# Fitting a helical minibinder to a bacterial PIN domain

This site on a bacterial PIN domain-containing protein posed a problem of mixed chemistry. Its largely helical surface put leucines, alanines and aromatic rings beside serines and charged groups, so a binder had to cover nonpolar patches without leaving polar atoms buried and unpaired. The structures and outcomes described here were all computed, not measured.

Target sequence: MTTLFADTFYWIALADFADSAHQRALALTAARASSRIITTDEVLTEYLTFFSTAPEPLRREAAESVVGILASSVIRVIPQSRDSFLAGLQLYRARPDKGYSLVDCISMQAMRKEGLTEVLTNDRHFEQEGFRALFRDS

Starting binder, 69 residues with two helices: DEEEEEEEEERLEKIMISGLRLILPILAFLDKVDEDDDDDIDEDEISDRLLELFSKFYKEQKKIYDKYR

Predicted structure:
Amino acid sequence: MTTLFADTFYWIALADFADSAHQRALALTAARASSRIITTDEVLTEYLTFFSTAPEPLRREAAESVVGILASSVIRVIPQSRDSFLAGLQLYRARPDKGYSLVDCISMQAMRKEGLTEVLTNDRHFEQEGFRALFRDS
Amino acid sequence: DEEEEEEEEERLEKIMISGLRLILPILAFLDKVDEDDDDDIDEDEISDRLLELFSKFYKEQKKIYDKYR
């Protein structure tokens, strides 16, 4: 059994029917249906921020999707903590020449702590740190 | 001009809600499989059942797109 990290890119690709990656996200979800998923409070914060200016019905549905993610037995959401923030900050400071967000750094450090190598994202930043970005596979 | 923005918001709402509403059924399916502690469903079967769920979803989406073409 494998465990995958889910980046903000994955949640948005699933949610946005018009996203160019939507079909890819569905295909990966089906192909990896037996895998467990780890994500973070910070990723879900980014995901909901994406909907900040959306119409009321979309904001409501997006919030419900997060409630479902938090309740799911196959998704582990790592809660925000001072430790995860400081671990992310450590990587952020170690890579001043990279355009990593703190959220990415927190995600990468969570992946290292959990022994994960595969991430549901199209973001090259994860590849730069030695992870496999599953949306970038041909 | 408020009327124009309202019409655009309704159009975008229909498109976006379709994707958002798919997430919960996916999670419910995966949770159900996880709750079954025995191994009577293998990986290929799980994948096939999810593809059926997507197919049903897309049938409903096709009705929406045909209505607005």
């Amino acid at each position: 059994m494998t465990t995958l990290f889910a980046d903000t890119f994955y949640w948005i690709a699933l949610a946005d029917f018009a996203d160019s990656a939507h079909q890819r996200a569905l295909a990966l979800t089906a192909a990896r249906a037996s895998s467990r998923i780890i994500t973070t409070d910070e990723v879900l914060t980014e995901y909901l921020t994406f909907f900040s200016t959306a119409p009321e019905p979309l904001r409501r549905e997006a919030a419900e999707s997060v409630v479902g993610i938090l309740a799911s037995s196959v998704i582990r959401v790592i809660p925000q903590s001072r430790d995860s923030f400081l671990a992310g900050l450590q990587l952020y400071r170690a890579r001043p020449d990279k355009g990593y967000s703190l959220v990415d750094c927190i995600s990468m450090q969570a992946m290292r702590k959990e022994g994960l190598t595969e991430v549901l994202t199209n973001d090259r930043h994860f590849e730069q740190e030695g992870f496999r970005a599953l949306f970038r596979d041909s | 001009d408020e009327e124009e923005e309202e019409e655009e918001e309704e159009r975008l709402e229909k498109i976006m809600i379709s994707g958002l509403r798919l997430i919960l059924p996916i999670l419910a399916f995966l949770d159900k499989v996880d709750e079954d502690d025995d191994d009577d469903i293998d990986e290929d079967e799980i994948s096939d059942r999810l593809l059926e769920l997507f197919s049903k979803f897309y049938k409903e989406q096709k009705k929406i797109y045909d209505k607005y073409r």

Residues belong to the binder unless labelled as the target's. Each round began from the running best, and its mutations were discarded except where noted.

## Round 1: Leu12Val, Glu13Ile, Leu30Phe

On helix 1, Leu12 had no steady partner, Glu13 lay against target Pro57 and Leu58, and Leu30 against target Ala33 and Val74. Predicted binding was reduced. No reliable pose emerged, leaving the cause unclear.

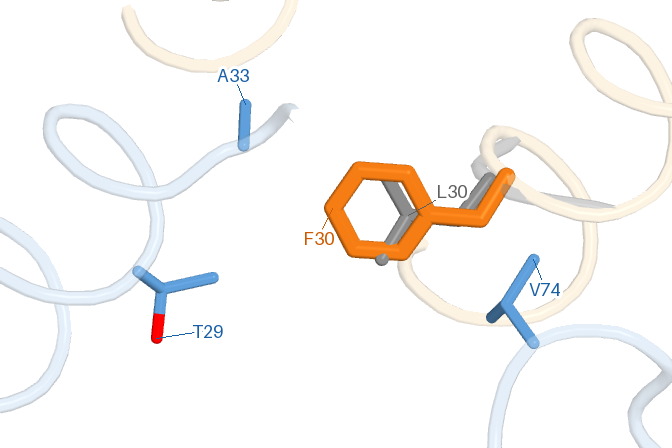
Leu30Phe near target Thr29, Ala33 and Val74, with the old side chain gray, the new one orange and target residues blue. In every panel, a dashed line is a polar contact in that particular model; the text counts only contacts that most of the models share.

## Round 2: Glu13Phe, Asp31Arg

Glu13 touched target Pro57 and Leu58, while Asp31 hydrogen-bonded to target Ser72 and Ser73. The pair was predicted to destabilize the complex greatly. The pose was uncertain, but arginine probably could not replace a carboxylate accepting hydrogen bonds from that loop.

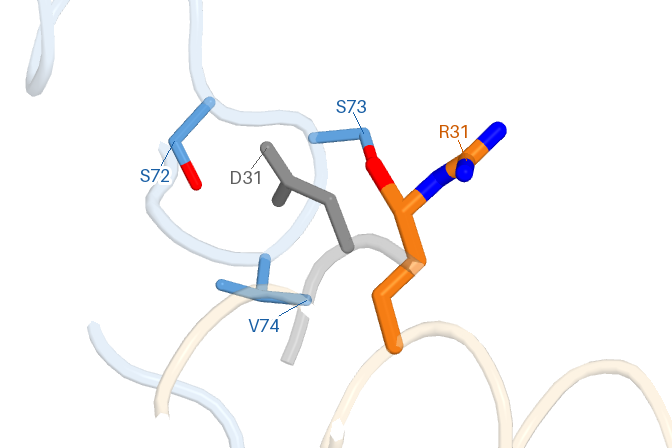
Asp31Arg beside target Ser72, Ser73 and Val74.

## Round 3: Leu27Thr, Ile46Arg

Leu27 nestled against target Gly68, Ile69 and Ile75, and Ile46, on helix 2, grazed target Ala33. Predicted binding was sharply reduced, and the binder could not be placed reliably. Putting polar side chains against nonpolar surface may have been responsible.

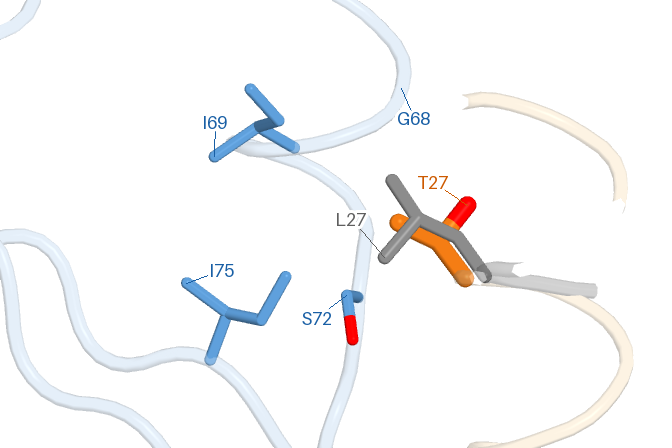
Leu27Thr with target Gly68, Ile69, Ser72 and Ile75.

## Round 4: Glu13Asp, Met16Leu, Pro25Lys

Glu13 met target Pro57 and Leu58, Met16 spanned target Ala15, Asp16, Phe51 and Leu58, and Pro25 had no steady contact. Predicted binding was improved, and all three mutations entered the running best.

Asp13 and Leu16 each touched less of the target, though both kept its Leu58, and Lys25 found no partner. Elsewhere, Leu24 gained target Ser65, while Leu20 lost a backbone hydrogen bond to target Ala15. Removing a mid-helix proline may have let helix 1 settle differently, but that mutation was not tested alone.

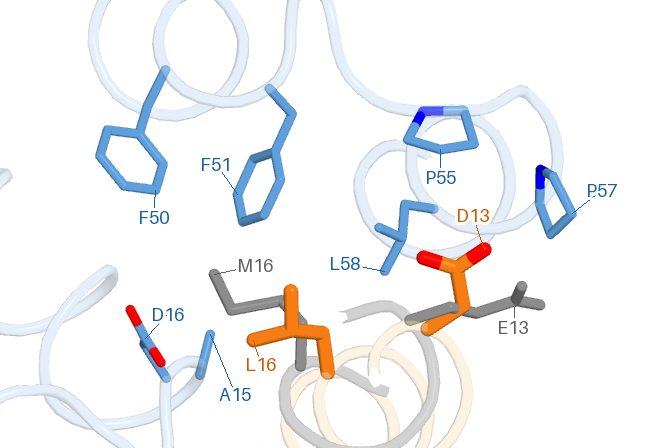
Met16Leu and Glu13Asp near target Ala15, Asp16, Phe51, Pro57 and Leu58.

## Round 5: Glu52Asp, Lys56Glu, Lys59Ala

None of these helix 2 residues had a steady target contact. Predicted binding was essentially unchanged. Their replacements also stayed clear of the target, which probably explains why the shift in charge mattered little.

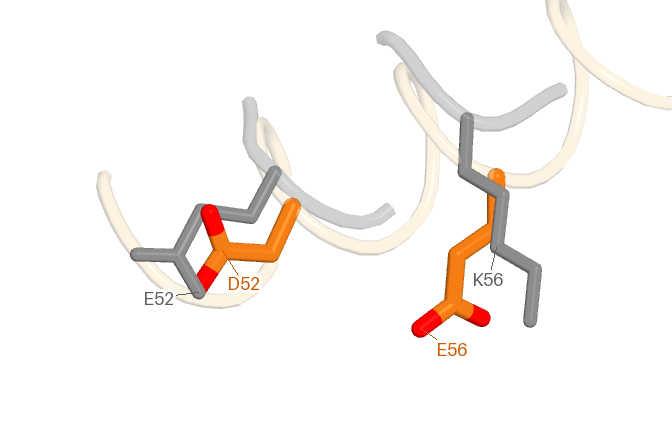
Glu52Asp and Lys56Glu, with no target residue close enough to draw.

## Round 6: Leu16Ala, Arg21Tyr, Ile23Gln

Leu16 touched target Asp16 and Leu58, Arg21 formed a salt bridge with target Glu61, and Ile23 covered target Leu14 and Ala15. A large reduction in predicted binding followed.

Ala16 and Tyr21 lost steady contact, and Ile17 also came away. Gln23 reached target Trp11 and Leu14 and hydrogen-bonded to target Ser65, apparently too little to repay the lost packing and charge pair.

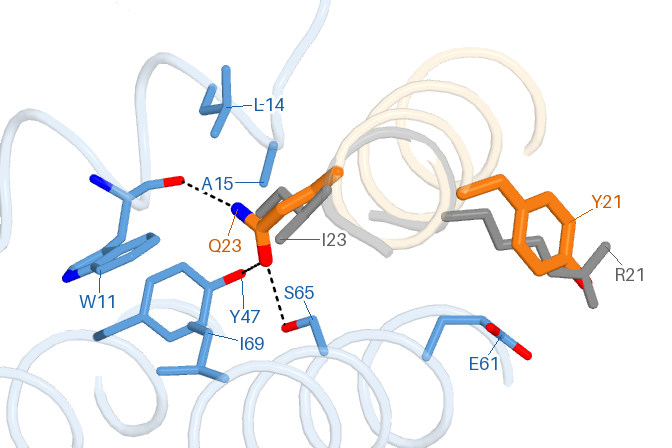
Ile23Gln and Arg21Tyr with target Trp11, Leu14, Glu61 and Ser65.

## Round 7: Leu20Tyr, Leu27Asn, Phe54Lys

Leu20 sat among target Ala15, Phe51, Glu61 and Ala62. Leu27 contacted target Ile69, Ser72 and Ile75, and Phe54 lay over target Leu26 and Thr29. The combination was predicted to destabilize the complex severely. With no dependable pose, blame was hard to assign, though losing hydrophobic side chains at 27 and 54 was a plausible cost.

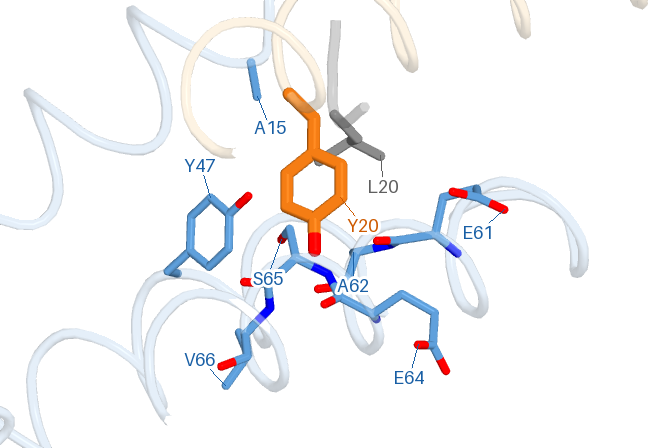
Leu20Tyr, overlaid on the earlier design's pose, near target Ala15, Tyr47, Glu61 and Ser65.

## Round 8: Leu30Gln, Phe57Tyr

Leu30 rested on target Ala33 and Val74, while Phe57 only brushed target Phe17 and His22. Predicted binding stayed about the same. Gln30 kept just the valine contact, and Tyr57 hydrogen-bonded to target His22 and touched target Leu26, so gains and losses may have cancelled.

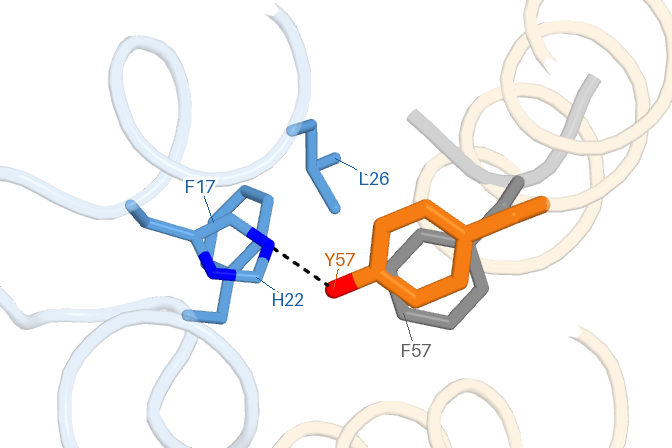
Phe57Tyr beside target Phe17, His22 and Leu26.

## Round 9: Leu22Val, Glu43Arg, Ser47Pro

Leu22 skimmed target His22 and Leu26. Glu43 hydrogen-bonded to target Ser34, and Ser47 to the backbone of target Ala30. Predicted binding was greatly reduced, with no trustworthy pose. Proline removed a hydroxyl and may have distorted helix 2, although the charge reversal or shorter valine could also have contributed.

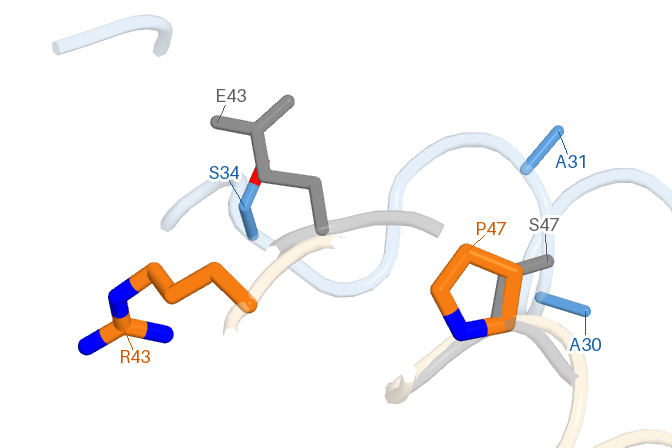
Glu43Arg and Ser47Pro near target Ala30, Ala31 and Ser34.

## Round 10: Leu20Phe, Leu50Ala

Leu20 occupied the pocket formed by target Ala15, Phe51, Glu61 and Ala62, and Leu50 leaned on target Thr29 and Ala30. These mutations were predicted to stabilize the complex substantially, and both were carried forward.

Phe20 kept the leucine's partners and added target Tyr47, Leu58 and Ser65, suggesting that the ring filled this partly aromatic pocket more completely. Ala50 retained only target Ala30, but its small size may have helped helix 2 settle, since Ser47 gained a hydrogen bond to the backbone of target Ala31.

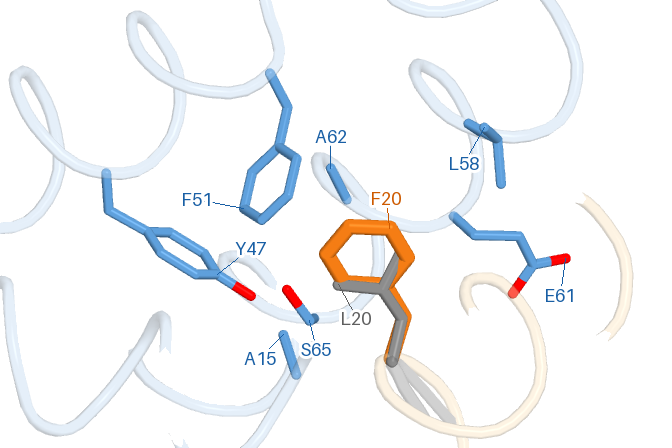
Leu20Phe among target Ala15, Tyr47, Phe51, Leu58 and Ser65.

## Round 11: Leu12Asn, Ile15Met, Leu51Ala

Leu12 lacked a steady partner, Ile15 touched target Phe17, and Leu51 touched target Ala30. Predicted binding was improved, making this the running best. Asn12 remained free, Met15 stayed on the same ring, and Ala51 hardly reached the target. These contacts did not explain the gain.

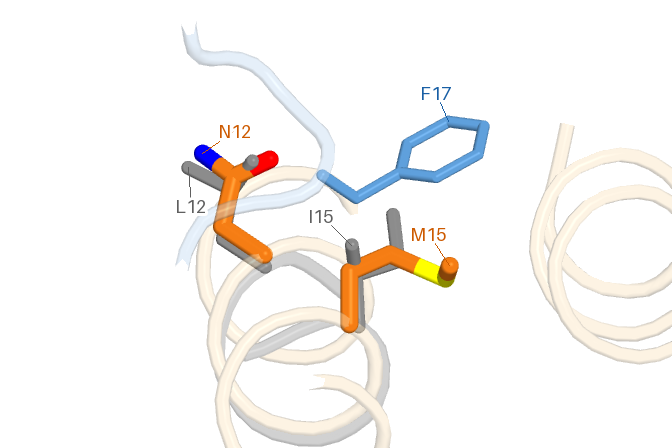
Ile15Met and Leu12Asn with target Phe17.

## Round 12: Phe20Tyr, Ala51Tyr

Phe20 sat in its pocket beside target Tyr47 and Phe51, while Ala51 grazed target Ala30. The mutations left predicted binding roughly unchanged.

Tyr20 kept the pocket contacts except target Tyr47. Tyr51 lay along target Ala27, Ala30 and Ala31, hydrogen-bonding to the backbone of the first. Either both tyrosines were tolerated or their effects offset each other.

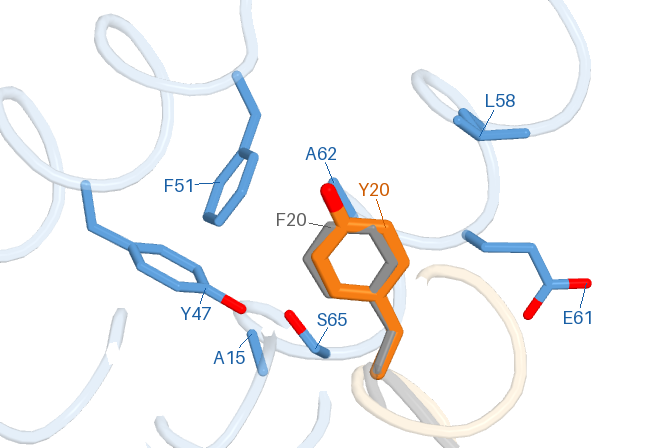
Phe20Tyr among target Ala15, Tyr47, Phe51 and Ser65.

## Round 13: Leu24Ile, Phe57Tyr

Leu24 touched target Ser65, and Phe57 by now had no steady contact. There was no appreciable change in predicted binding. Ile24 kept the same partner and Tyr57 found none, consistent with conservative swaps at the interface's margin.

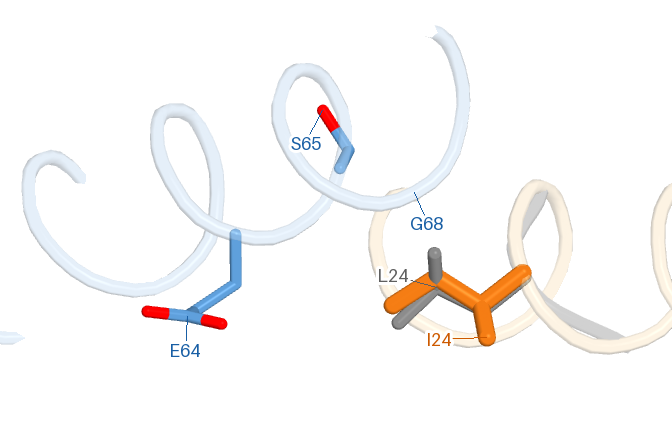
Leu24Ile beside target Glu64, Ser65 and Gly68.

## Round 14: Asp13Ser, Met15Lys, Phe20Leu

Asp13 contacted target Leu58, Met15 lay on target Phe17, and Phe20 reached across its pocket to target Tyr47 and Ser65. The set was predicted to destabilize the complex.

Ser13 made only glancing contact, Lys15 left the ring, and Leu20 touched target Leu58 but missed target Tyr47 and Ser65. This supported a preference for an aromatic residue at 20 without isolating it.

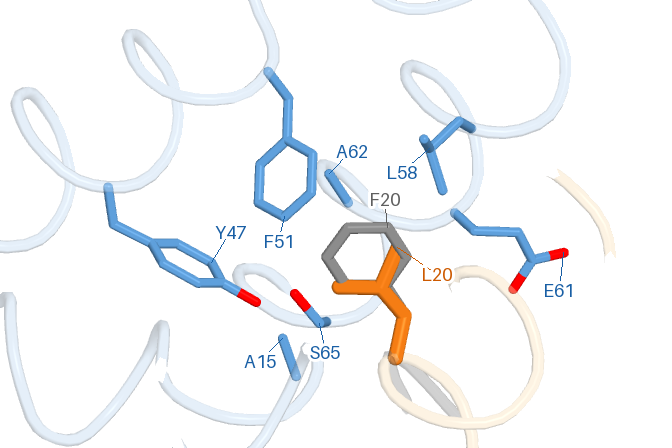
Phe20Leu with target Tyr47, Phe51, Leu58 and Ser65.

## Round 15: Asp31Leu, Asp34Asn, Tyr65Leu

Asp31 hydrogen-bonded to target Ser72 and Ser73. Asp34 also bonded to target Ser73 and formed a salt bridge with target Arg36, while Tyr65 touched target Phe17. Predicted binding was reduced by a wide margin.

Leu31 and Asn34 made none of those polar interactions, and Leu65 lost contact. As in round 2, the target's serine loop seemed to favor carboxylates, although the missing tyrosine may also have mattered.

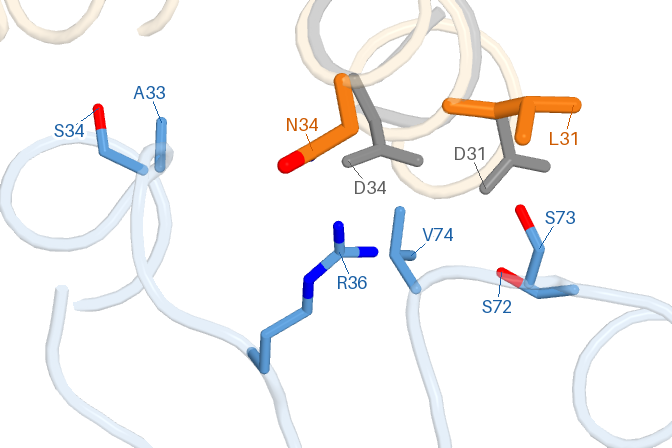
Asp34Asn and Asp31Leu near target Arg36, Ser72, Ser73 and Val74.

## Round 16: Glu43Asp, Tyr58Leu, Lys62Gln

Glu43 touched target Ser34, Tyr58 covered target Phe17, His22, Gln23 and Leu26, and Lys62 brushed target Phe17. Predicted binding held about level.

Asp43 added a hydrogen bond to the serine, Leu58 lost only the histidine, and Gln62 remained marginal. Leucine apparently supplied enough of the tyrosine's packing here.

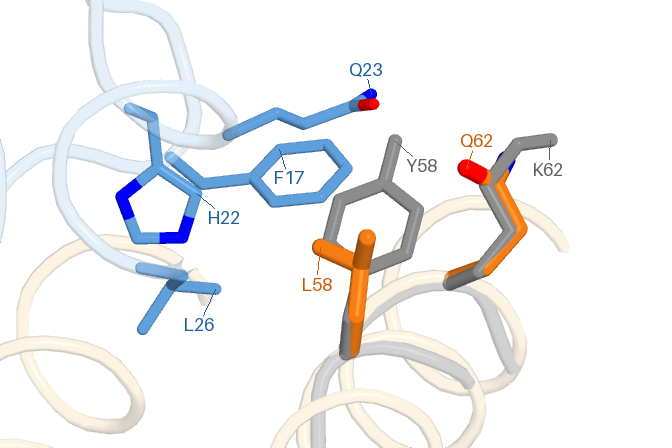
Tyr58Leu and Lys62Gln with target Phe17, His22, Gln23 and Leu26.

## Round 17: Tyr58Leu, Gln61Leu

Tyr58 covered that same patch, and Gln61 touched target Phe17 while hydrogen-bonding to target His22. Together the mutations were predicted to destabilize the complex strongly.

Leu61 kept the ring contact but not the hydrogen bond, Leu58 lost steady contact, and the distant Asp34 lost its bond to target Ser73. Given round 16, the likelier cause was Gln61Leu or its pairing with Tyr58Leu.

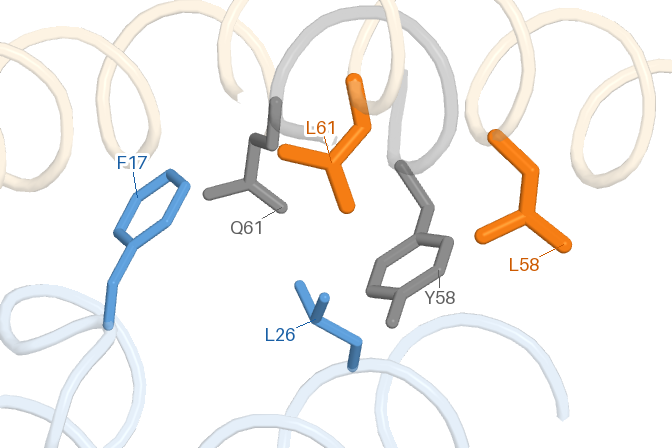
Tyr58Leu and Gln61Leu near target Phe17 and Leu26, with the old binder overlaid on the new pose.

## Round 18: Leu22Phe, Glu43Asp

Leu22 rested against target Leu26, and Glu43 against target Ser34. Predicted binding was reduced. Asp43 again hydrogen-bonded to the serine, whereas Phe22 had no steady partner, making the bulkier ring the more likely cause.

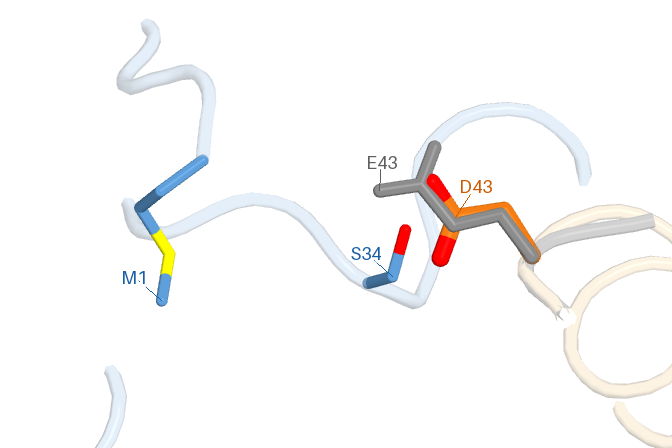
Glu43Asp beside target Met1 and Ser34.

## The final design

The best design overall came from round 11, with predicted binding greatly improved over the start and a confidently modelled interface. It carried Leu12Asn, Glu13Asp, Ile15Met, Met16Leu, Leu20Phe, Pro25Lys, Leu50Ala and Leu51Ala.

Final sequence: DEEEEEEEEERNDKMLISGFRLILKILAFLDKVDEDDDDDIDEDEISDRAAELFSKFYKEQKKIYDKYR

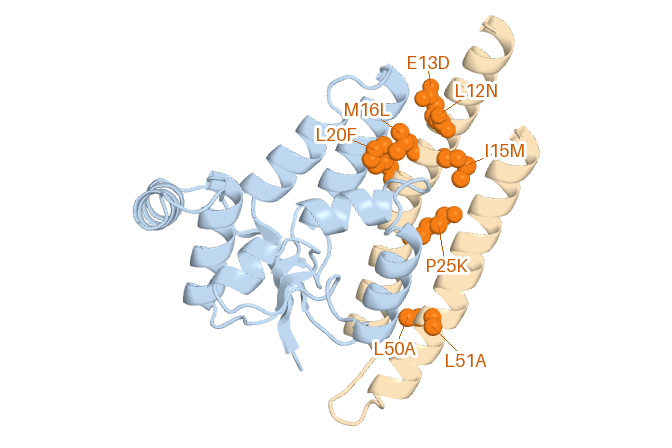
The final complex, with the target pale blue, the binder pale orange and side chains that differ from the start as orange spheres.

## What the predictions favored

Because mutations came in groups, preferences at single positions remained inferences. On helix 1, the predictions favored an aromatic ring at 20 beside target Tyr47 and Phe51, supported by aliphatic side chains at 16, 22, 23 and 27. Around that core they favored matched polar groups: Arg21 opposite target Glu61, and Asp31 and Asp34 by target Ser72, Ser73 and Arg36.

On helix 2, the favored design set Ser47 and Ala50 against the target's alanine-rich stretch, provided nonpolar packing at 54 and 58, and kept Gln61 for its hydrogen bond to target His22. Positions 52, 56, 57 and 59 appeared tolerant of the changes tried.

The predictions argued against polar replacements for Leu27, proline within the helices, and giving up the carboxylates at the target's serine loop.